# Side-chain replacements in a nanobody against a ribonuclease H-like protein

A site that combines helices with exposed loops poses a double chemical problem: a binder must cover nonpolar side chains while compensating the polar groups it removes from water. Here such a site, on a ribonuclease H-like protein from Marmota flaviventris, was paired with a nanobody (VHH). All structures and binding outcomes were predictions, with no affinity measurements behind them.

Target sequence: MLDIIQGTRLDLTDIPLTIRDADLYTDGSSYVRDGIRYAGAAVVTGQKEVIWSQALPRGSSAQKAEIIAVTQALRWAKGKRVNIYTDSNYAFATAHVHGQIYKQRGLLTSDGKTIKNKQEILELLEAIWLPDKLAIIHWPGHRKDDSPQTQGNNLADQTARKIAL

Starting nanobody: QVQLQESGGGLVQAGGSLRLSCAASGSISRFFWSGWYRQAPGKQRELLASIFSSGTRLYADSVKDRFTISRDNAKNTVYLQINSLKPEDTAVYYCNSLEMRGGLILGDYWGQGTQVTVSS

A model of the two together, with the target as the first chain:
């Protein structure tokens, strides 16, 4: 069943807002330890405050964790003007492009199979409407400079990895 | 209706380079997103690189150090520079561009593909 009535918000951008209430950094983690896959997700502010973190069900993928983290940042940002940073190619592309394609296809791949992370993507697409103004920005991971964005991204990564256990 | 045409493929020795071109029949300034895919026989189509109208570029981990995507609005062309080619890069390469406004997909355009064959 295609839902083509409306796309996403017209003001969604991948360029940082200059006038905003917060900068948020998101990350998801998934790794194997002693044969068990642990996963966690986190949202932190530019002031180094962890505003949300959670261990995710064991077996959860990194991609699932990344989508959940962005969704929780969007939920926290209801009614606010925010920049949301992610180093996840998957979450970034889903929010800006592929989520709408999936929605038009009834949440199917181009060859007709059900998309991965269907429920998490639906929740992301719903949450994207909650902020008053919104930028979702890709920030490359593993940078070593002292920029606020790198510091925030590193803290989100550390938090997601810790909470996963 | 925009048409896309890939070119620049061919036979190349391992370690070599090619520049693939995706020429559009109209202005590419209307594309919010463009991507290059490849598909080898018996394998699923894989997204290699993408470029947003903002200039943001994303790469698959398998190619991020060897491939570079770019666009030239004056020539209405999206490029993929593919360096340090390996036999496993042998595939048909496709370009895809999306015309979008506020997340609404106004056009989803595909080329017919260009073959890249890498010999050892």
């Amino acid at each position: 069943m295609l839902d083509i009535i409306q796309g996403t918000r017209l003001d969604l951008t991948d360029i940082p807002l200059t006038i905003r209430d917060a900068d948020l950094y998101t990350d998801g983690s998934s790794y194997v330890r002693d044969g068990i896959r642990y996963a966690g997700a986190a949202v932190v502010t530019g002031q180094k405050e962890v505003i949300w973190s959670q261990a995710l069900p064991r077996g959860s993928s990194a991609q699932k964790a990344e989508i959940i983290a962005v969704t929780q940042a969007l939920r926290w940002a209801k009614g606010k003007r925010v920049n949301i940073y992610t180093d996840s190619n998957y979450a970034f592309a889903t929010a800006h492009v592929h989520g709408q394609i999936y929605k038009q296809r009834g949440l199917l791949t181009s060859d007709g199979k059900t998309i991965k992370n269907k429920q998490e993507i639906l929740e992301l697409l719903e949450a994207i409407w909650l902020p008053d103004k919104l930028a979702i920005i890709h920030w490359p991971g593993h940078r070593k400079d002292d920029s606020p964005q790198t510091q925030g991204n590193n803290l989100a990564d550390q938090t997601a990895r810790k909470i996963a256990l | 209706q925009v048409q896309l045409q890939e070119s620049g493929g061919g036979l190349v020795q391992a370690g070599g380079s090619l520049r693939l071109s995706c020429a559009a029949s109209g202005s590419i300034s209307r594309f919010f997103w463009s991507g290059w895919y490849r598909q080898a026989p018996g394998k699923q189509r894989e997204l290699l690189a993408s470029i947003f109208s903002s200039g943001t570029r994303l790469y698959a981990d398998s190619v991020k150090d060897r491939f570079t995507i770019s666009r030239d609005n004056a020539k209405n062309t999206v490029y993929l520079q593919i360096n340090s080619l390996k036999p496993e890069d042998t595939a048909v390469y496709y370009c895809n561009s999306l015309e979008m406004r506020g997340g609404l997909i106004l056009g989803d355009y595909w080329g017919q593909g260009t073959q890249v064959t890498v010999s050892s």

Numbering ran sequentially along each chain, without an antibody scheme. Every replacement was made in the binder, starting from the best design so far, called the baseline.

## CDR3 and the target's helical face

Trial 1 changed methionine 100, which rested against target Val97, to phenylalanine. This variant was predicted to engage the target far less strongly than the baseline did. No reliable binding pose emerged, perhaps because a rigid ring could not fit where the flexible methionine had.

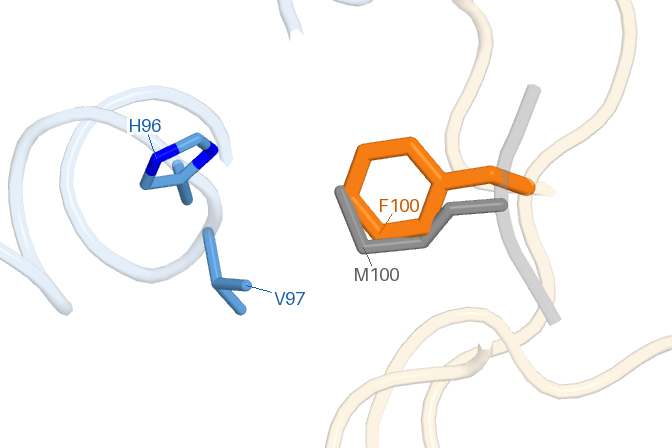
Methionine 100 to phenylalanine near target His96 and Val97, with the old side chain gray, the new one orange and target residues blue. In every panel, a dashed line is a polar contact in that particular model; the description keeps to bonds found in a majority of the models.

In trial 2, leucine 98, in contact with target Ile101, was changed to tryptophan. The replacement greatly weakened predicted binding. The binder's placement became uncertain, suggesting too little room for an indole against the helix.

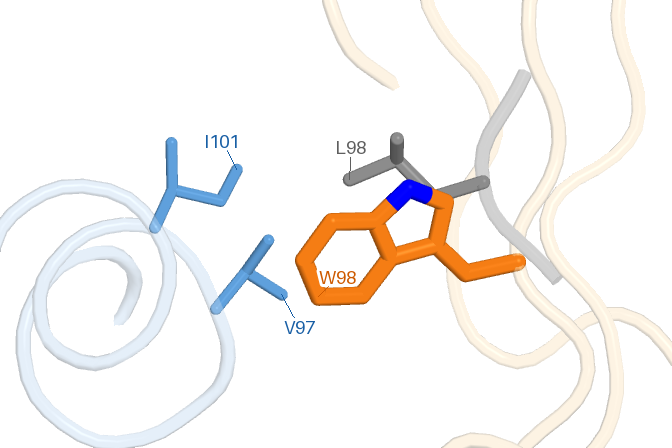
Leucine 98 to tryptophan near target Val97 and Ile101.

Trial 3 combined phenylalanine 32 to glutamate, leucine 58 to threonine and glycine 103 to tyrosine. Phe32 had touched target His96 and Val97, Leu58 had met target Asn89, Phe92 and His138, and Gly103 had grazed target Gly7, Thr8 and Gln100. On evaluation, this binder was expected to bind more weakly than the baseline. Its pose was unresolved, and no single replacement could be blamed.

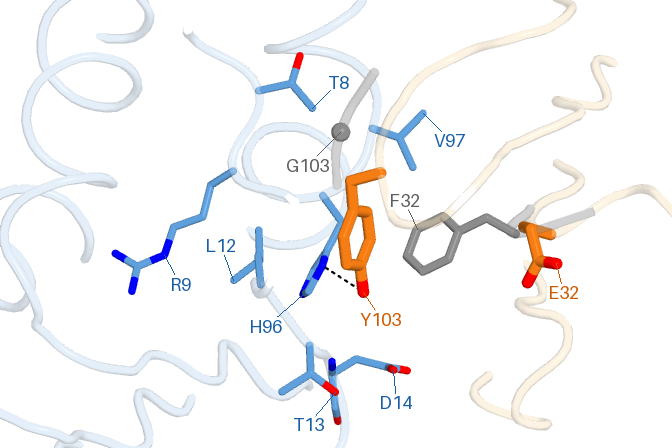
Glycine 103 to tyrosine and phenylalanine 32 to glutamate near target Thr8, Arg9, His96 and Val97.

## CDR3 and the target's N-terminal loop

Trial 4 changed only glycine 103, at the fringe of target Gly7, Thr8 and Gln100, to asparagine. With this replacement, the modelled complex seemed far more tightly bound, and it became the baseline. Asn103 hydrogen-bonded to the backbone of target Gly7 and Arg9, paired its own backbone with that of Arg9, and lay against Thr8, Leu12, His96 and Gln100. Elsewhere, binder Gln44 gained a hydrogen bond to target Asp111, while binder Thr56 and Tyr59 lost theirs. The amide probably helped by securing the loop's exposed backbone.

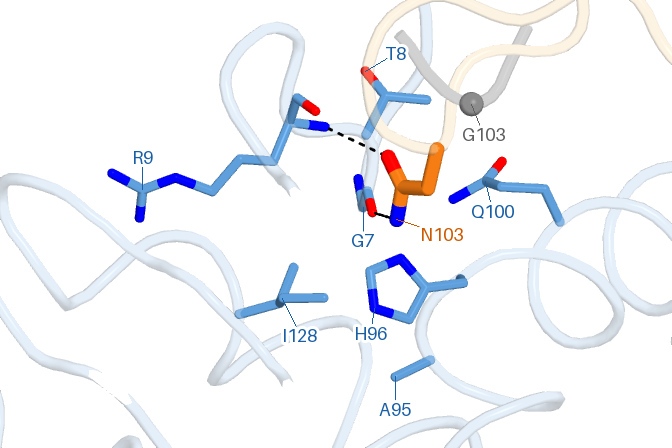
Glycine 103 to asparagine near target Gly7, Thr8, Arg9, His96 and Gln100.

Trial 5 changed tryptophan 33 to phenylalanine, leucine 58 to histidine and asparagine 103 to arginine. Trp33 had covered target Val97 and His98, Leu58 had touched target Asn89, Phe92 and His138, and Asn103 had held the loop. The variant was computed to engage the target far less strongly than the baseline did. It had no dependable pose, and loss of the amide was only one possible cause.

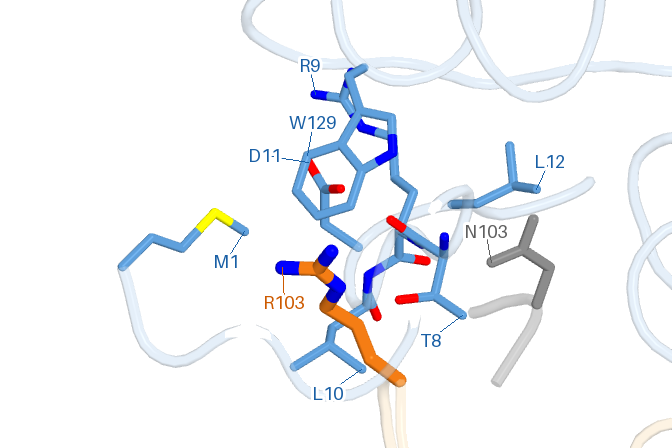
Asparagine 103 to arginine, overlaid on the baseline pose near target Thr8, Arg9 and Leu10.

Trial 6 changed glycine 102, whose backbone hydrogen-bonded to that of target Leu10, to phenylalanine. This sharply weakened predicted binding. The binder could not be placed reliably, possibly because so close a backbone approach depended on glycine's small size or flexibility.

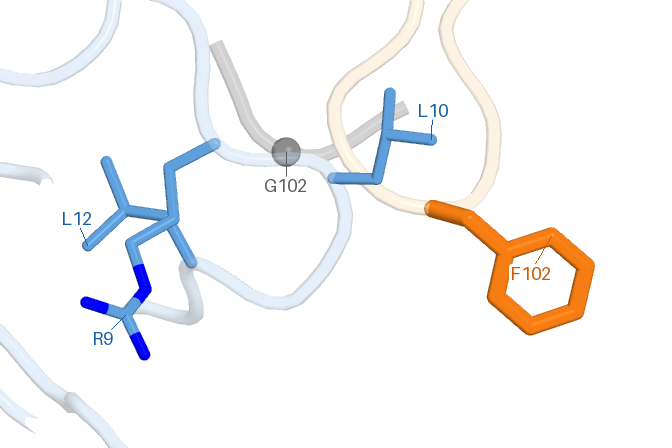
Glycine 102 to phenylalanine, overlaid on the baseline pose near target Arg9, Leu10 and Leu12.

## The aromatic residues of CDR1 and CDR2

Trial 7 changed phenylalanine 32 to tyrosine and tryptophan 33 to tyrosine. The former had lain against target Asp14 and His96, the latter against Val97 and His98. When evaluated, this binder was predicted to bind more strongly than the baseline, and both replacements were carried forward. Tyr32 hydrogen-bonded to target Asp14 and His96 and reached Val97, while Tyr33 kept the tryptophan's partners. The hydroxyl of Tyr32 offered a plausible explanation, although neither replacement was tested alone.

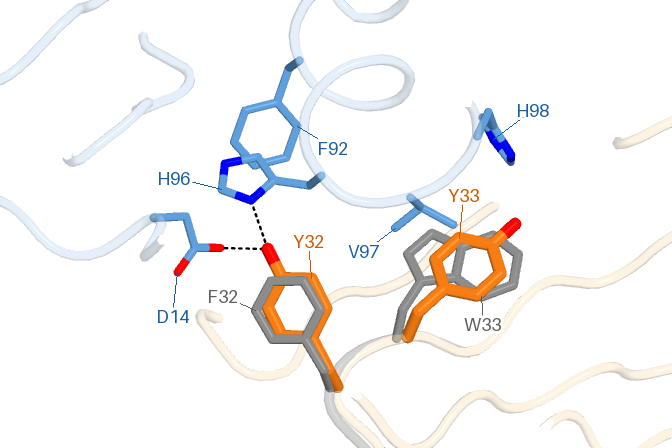
Phenylalanine 32 to tyrosine and tryptophan 33 to tyrosine near target Asp14, His96, Val97 and His98.

In trial 8, phenylalanine 52, seated on target Phe92, Ala93 and Val97, was changed to lysine. With lysine there, the modelled complex seemed far more loosely bound. No clear pose formed, probably reflecting the cost of burying a charge on a nonpolar patch.

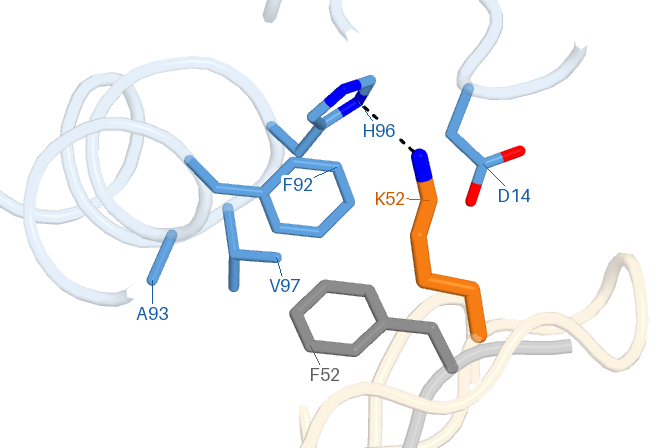
Phenylalanine 52 to lysine near target Phe92, Ala93 and Val97.

## Contacts across the helices and loops

Trial 9 paired leucine 58 to methionine with asparagine 103 to glycine. Leu58 had touched target Asn89 and His138, and Asn103 had bonded to target Gly7 and Arg9. This variant was predicted to engage the target far less strongly than the baseline did. Its placement was uncertain. The result was consistent with losing the gain of trial 4, though methionine may have contributed.

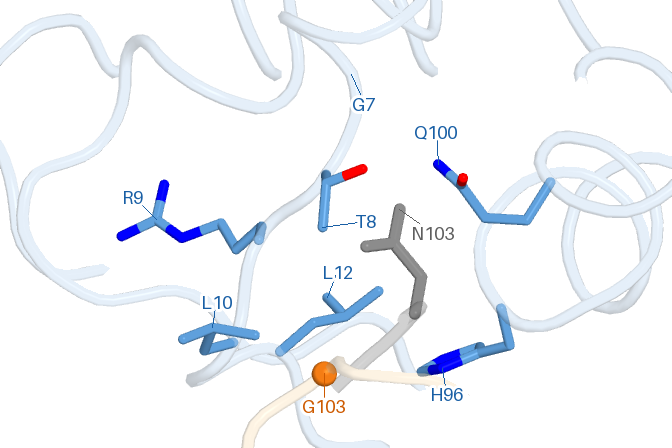
Asparagine 103 to glycine, overlaid on the baseline pose near target Gly7, Thr8 and Arg9.

Trial 10 changed tyrosine 32 to leucine and phenylalanine 52 to serine. Tyr32 had bonded to target Asp14 and His96, and Phe52 had covered target Phe92, Ala93 and Val97. The pair greatly weakened computed binding. In a shifted pose, Leu32 made no lasting contact and Ser52 hydrogen-bonded to target Asp14, apparently poor compensation for the missing rings.

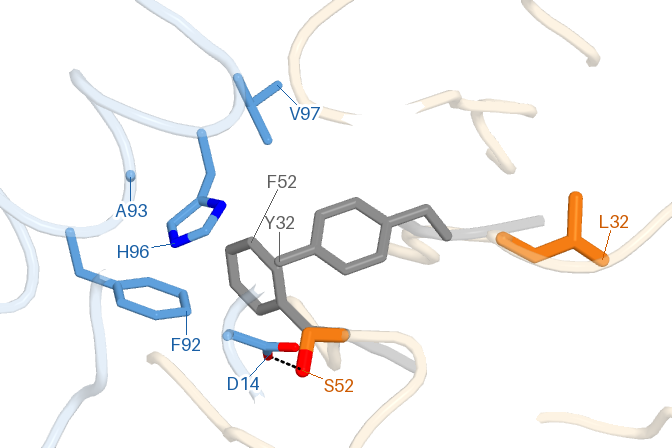
Tyrosine 32 to leucine and phenylalanine 52 to serine near target Asp14, Phe92, His96 and Val97.

Trial 11 changed arginine 101 to tyrosine, asparagine 103 to histidine and isoleucine 105 to tyrosine. The old residues had contacted the target's Leu10, loop backbone and Ile101, respectively. On evaluation, this binder was expected to bind far more weakly than the baseline. No trustworthy pose was found, and the added rings may together have crowded CDR3.

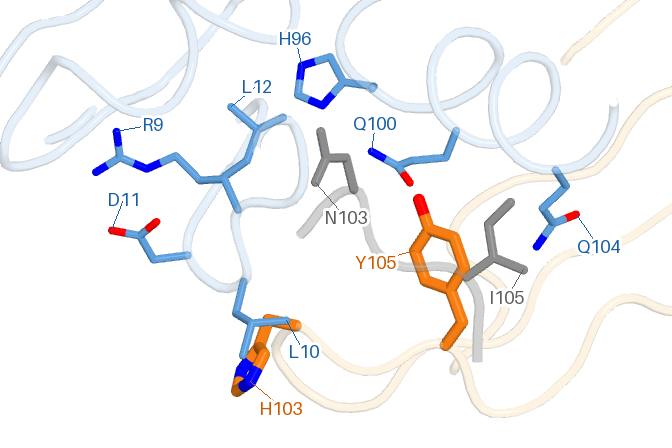
Asparagine 103 to histidine and isoleucine 105 to tyrosine, overlaid on the baseline pose near target Arg9, Gln100 and Gln104.

Trial 12 changed tyrosine 32 to phenylalanine, leucine 58 to isoleucine and asparagine 103 to glycine. Their target partners had included Asp14 and His96, Asn89 and His138, and Gly7 and Arg9, respectively. With these replacements, the modelled complex seemed much more loosely bound. Phe32 kept only target His96, Ile58 met target Asn89 and Phe92, and Gly103 scarcely reached the loop. Hydrogen bonds lost from binder positions 32, 44 and 103 likely contributed.

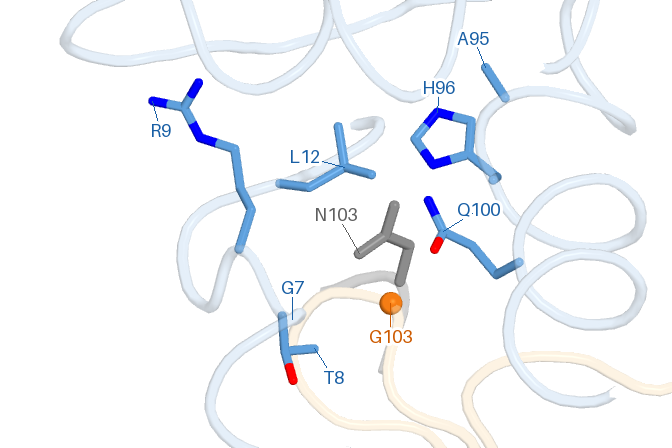
Asparagine 103 to glycine near target Thr8, Arg9, His96 and Gln100.

Trial 13 changed glycine 102 to alanine and leucine 104 to alanine. Gly102 had bonded to the backbone of target Leu10, and Leu104 had leaned on target Thr8 and Leu10. The variant was computed to engage the target far less strongly than the baseline did. Its pose was undetermined, and either a stiffer backbone or lost nonpolar contact could have been responsible.

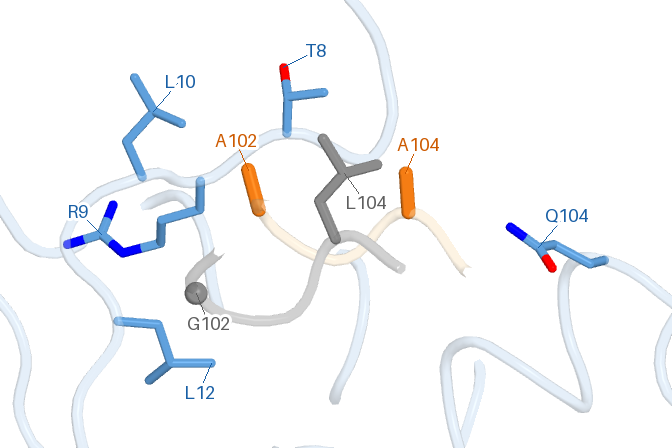
Glycine 102 to alanine and leucine 104 to alanine near target Thr8, Arg9 and Leu10.

Trial 14 changed asparagine 103, bonded to the backbone of target Gly7 and Arg9, to glutamate. The replacement weakened predicted binding. Glu103 still bonded to target Arg9 and added a bond to Gln100, but the bond to Gly7 vanished, as did that between binder Gly102 and target Leu10. A longer side chain unable to donate hydrogen bonds probably matched this loop less well.

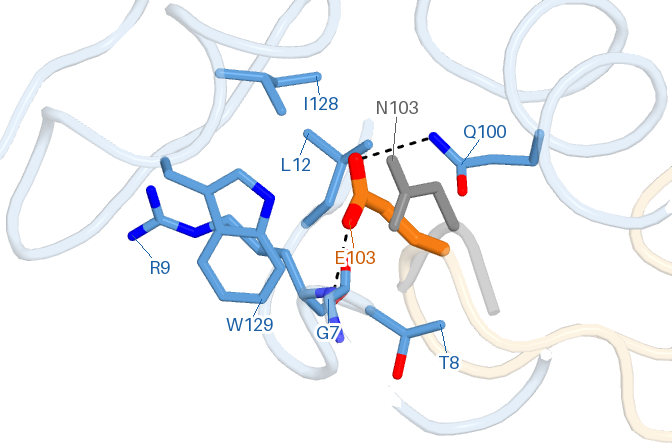
Asparagine 103 to glutamate near target Gly7, Arg9 and Gln100.

Trial 15 changed leucine 58 to phenylalanine, arginine 101 to glutamate and asparagine 103 to glycine. Leu58 had touched target Asn89 and His138, Arg101 had rested on target Leu10, and Asn103 had held the loop backbone. When evaluated, this binder was predicted to bind far more strongly than the baseline, which it replaced.

The pose shifted. Phe58 settled on target Tyr90, Ala93 and His98, Glu101 only brushed target Leu10, and Gly103 formed backbone hydrogen bonds with target Thr8, Arg9 and Leu10. Binder Tyr33 and Gln44 bonded to target His98 and Ser110, respectively, and binder Lys43 formed a salt bridge with target Asp111. Earlier hydrogen bonds from binder Gln44, Ser54 and Gly102 were lost. Since Gly103 had accompanied losses in trials 9 and 12, its value apparently depended on the new pose, and no replacement could be credited alone.

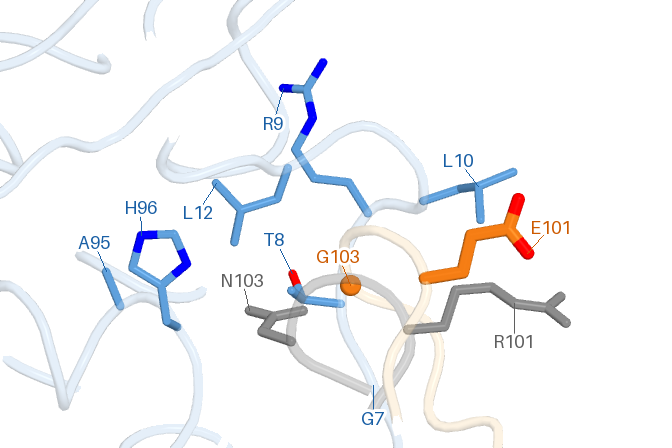
Asparagine 103 to glycine and arginine 101 to glutamate near target Thr8, Arg9 and Leu10.

Trial 16 changed phenylalanine 31 to leucine, tyrosine 32 to phenylalanine and methionine 100 to leucine. Phe31 had lacked a consistent partner, Tyr32 had bonded to target Asp14, and Met100 had skimmed target His96 and Val97. With these replacements, the modelled complex seemed more loosely bound. Neither leucine held a contact, Phe32 touched target Asp14, His96 and Val97 without hydrogen bonding, and binder Arg45 approached target Arg105. The missing hydroxyl and charge repulsion may both have mattered.

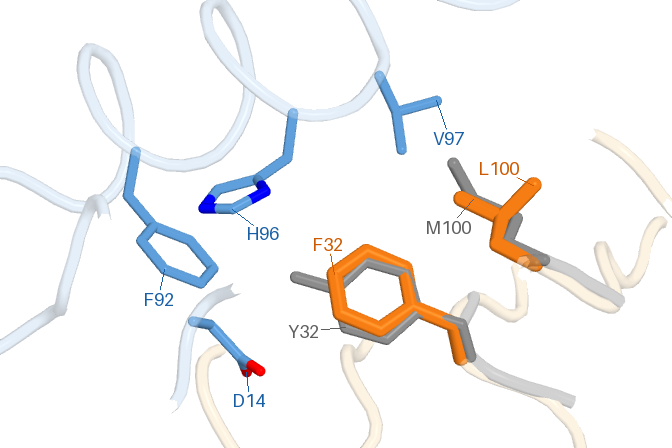
Tyrosine 32 to phenylalanine and methionine 100 to leucine near target Asp14, His96 and Val97.

Trial 17 changed glycine 102 to tryptophan and leucine 104 to lysine. Gly102 had lightly touched target Arg9, Leu10 and Leu12, and Leu104 had pressed against target Leu10. This variant was predicted to engage the target far less strongly than the baseline did. Trp102 found no stable partner, and Lys104 hardly reached target Leu10. Binder Gly103 lost its bonds to target Thr8 and Arg9, binder Tyr32 lost its bond to target Asp14, and binder Asp108 neared the like-charged target Asp3. The pair probably disturbed the fit between the loops.

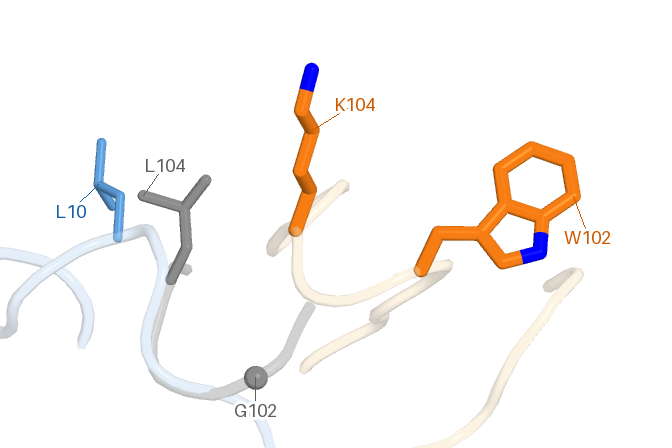
Leucine 104 to lysine and glycine 102 to tryptophan near target Leu10, with the old binder overlaid on the new pose.

## The interface as a whole

The best design came from trial 15 and was predicted to bind far more strongly than the starting nanobody, from which it differed by Tyr32, Tyr33, Phe58 and Glu101.

Final nanobody: QVQLQESGGGLVQAGGSLRLSCAASGSISRFYYSGWYRQAPGKQRELLASIFSSGTRFYADSVKDRFTISRDNAKNTVYLQINSLKPEDTAVYYCNSLEMEGGLILGDYWGQGTQVTVSS

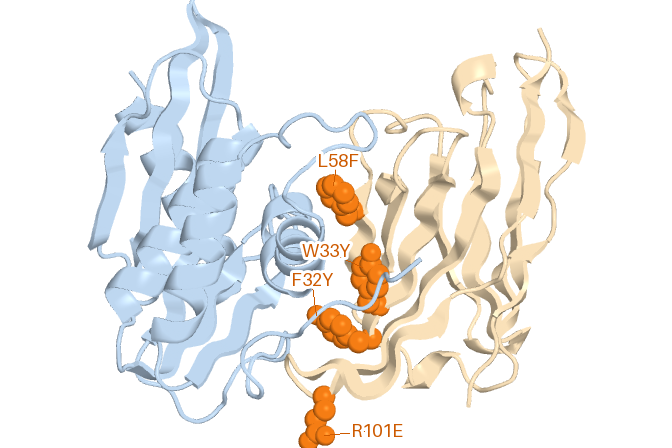
The final complex, with the target pale blue, the binder pale orange and side chains that differ from the start as orange spheres.

The predictions favored aromatic binder residues over the target's helical face: Phe52 on Phe92, Ala93 and Val97, Phe58 on Tyr90, Ala93 and His98, and tyrosines at 32 and 33 hydrogen-bonding to nearby Asp14 and to His98. At the rim, binder Lys43 and Asp61 complemented the charges of target Asp111 and Lys116.

Along the target's N-terminal loop, they favored hydrogen bonds to the backbone from binder position 103, supplied by asparagine in the earlier pose and glycine in the final one, with Gly102 and the nonpolar Leu104 alongside. They disfavored a positive charge at binder position 52, bulky rings at 102 and, in the starting design, at 98 or 100, as well as combinations that removed the Tyr32 hydroxyl or replaced Leu104.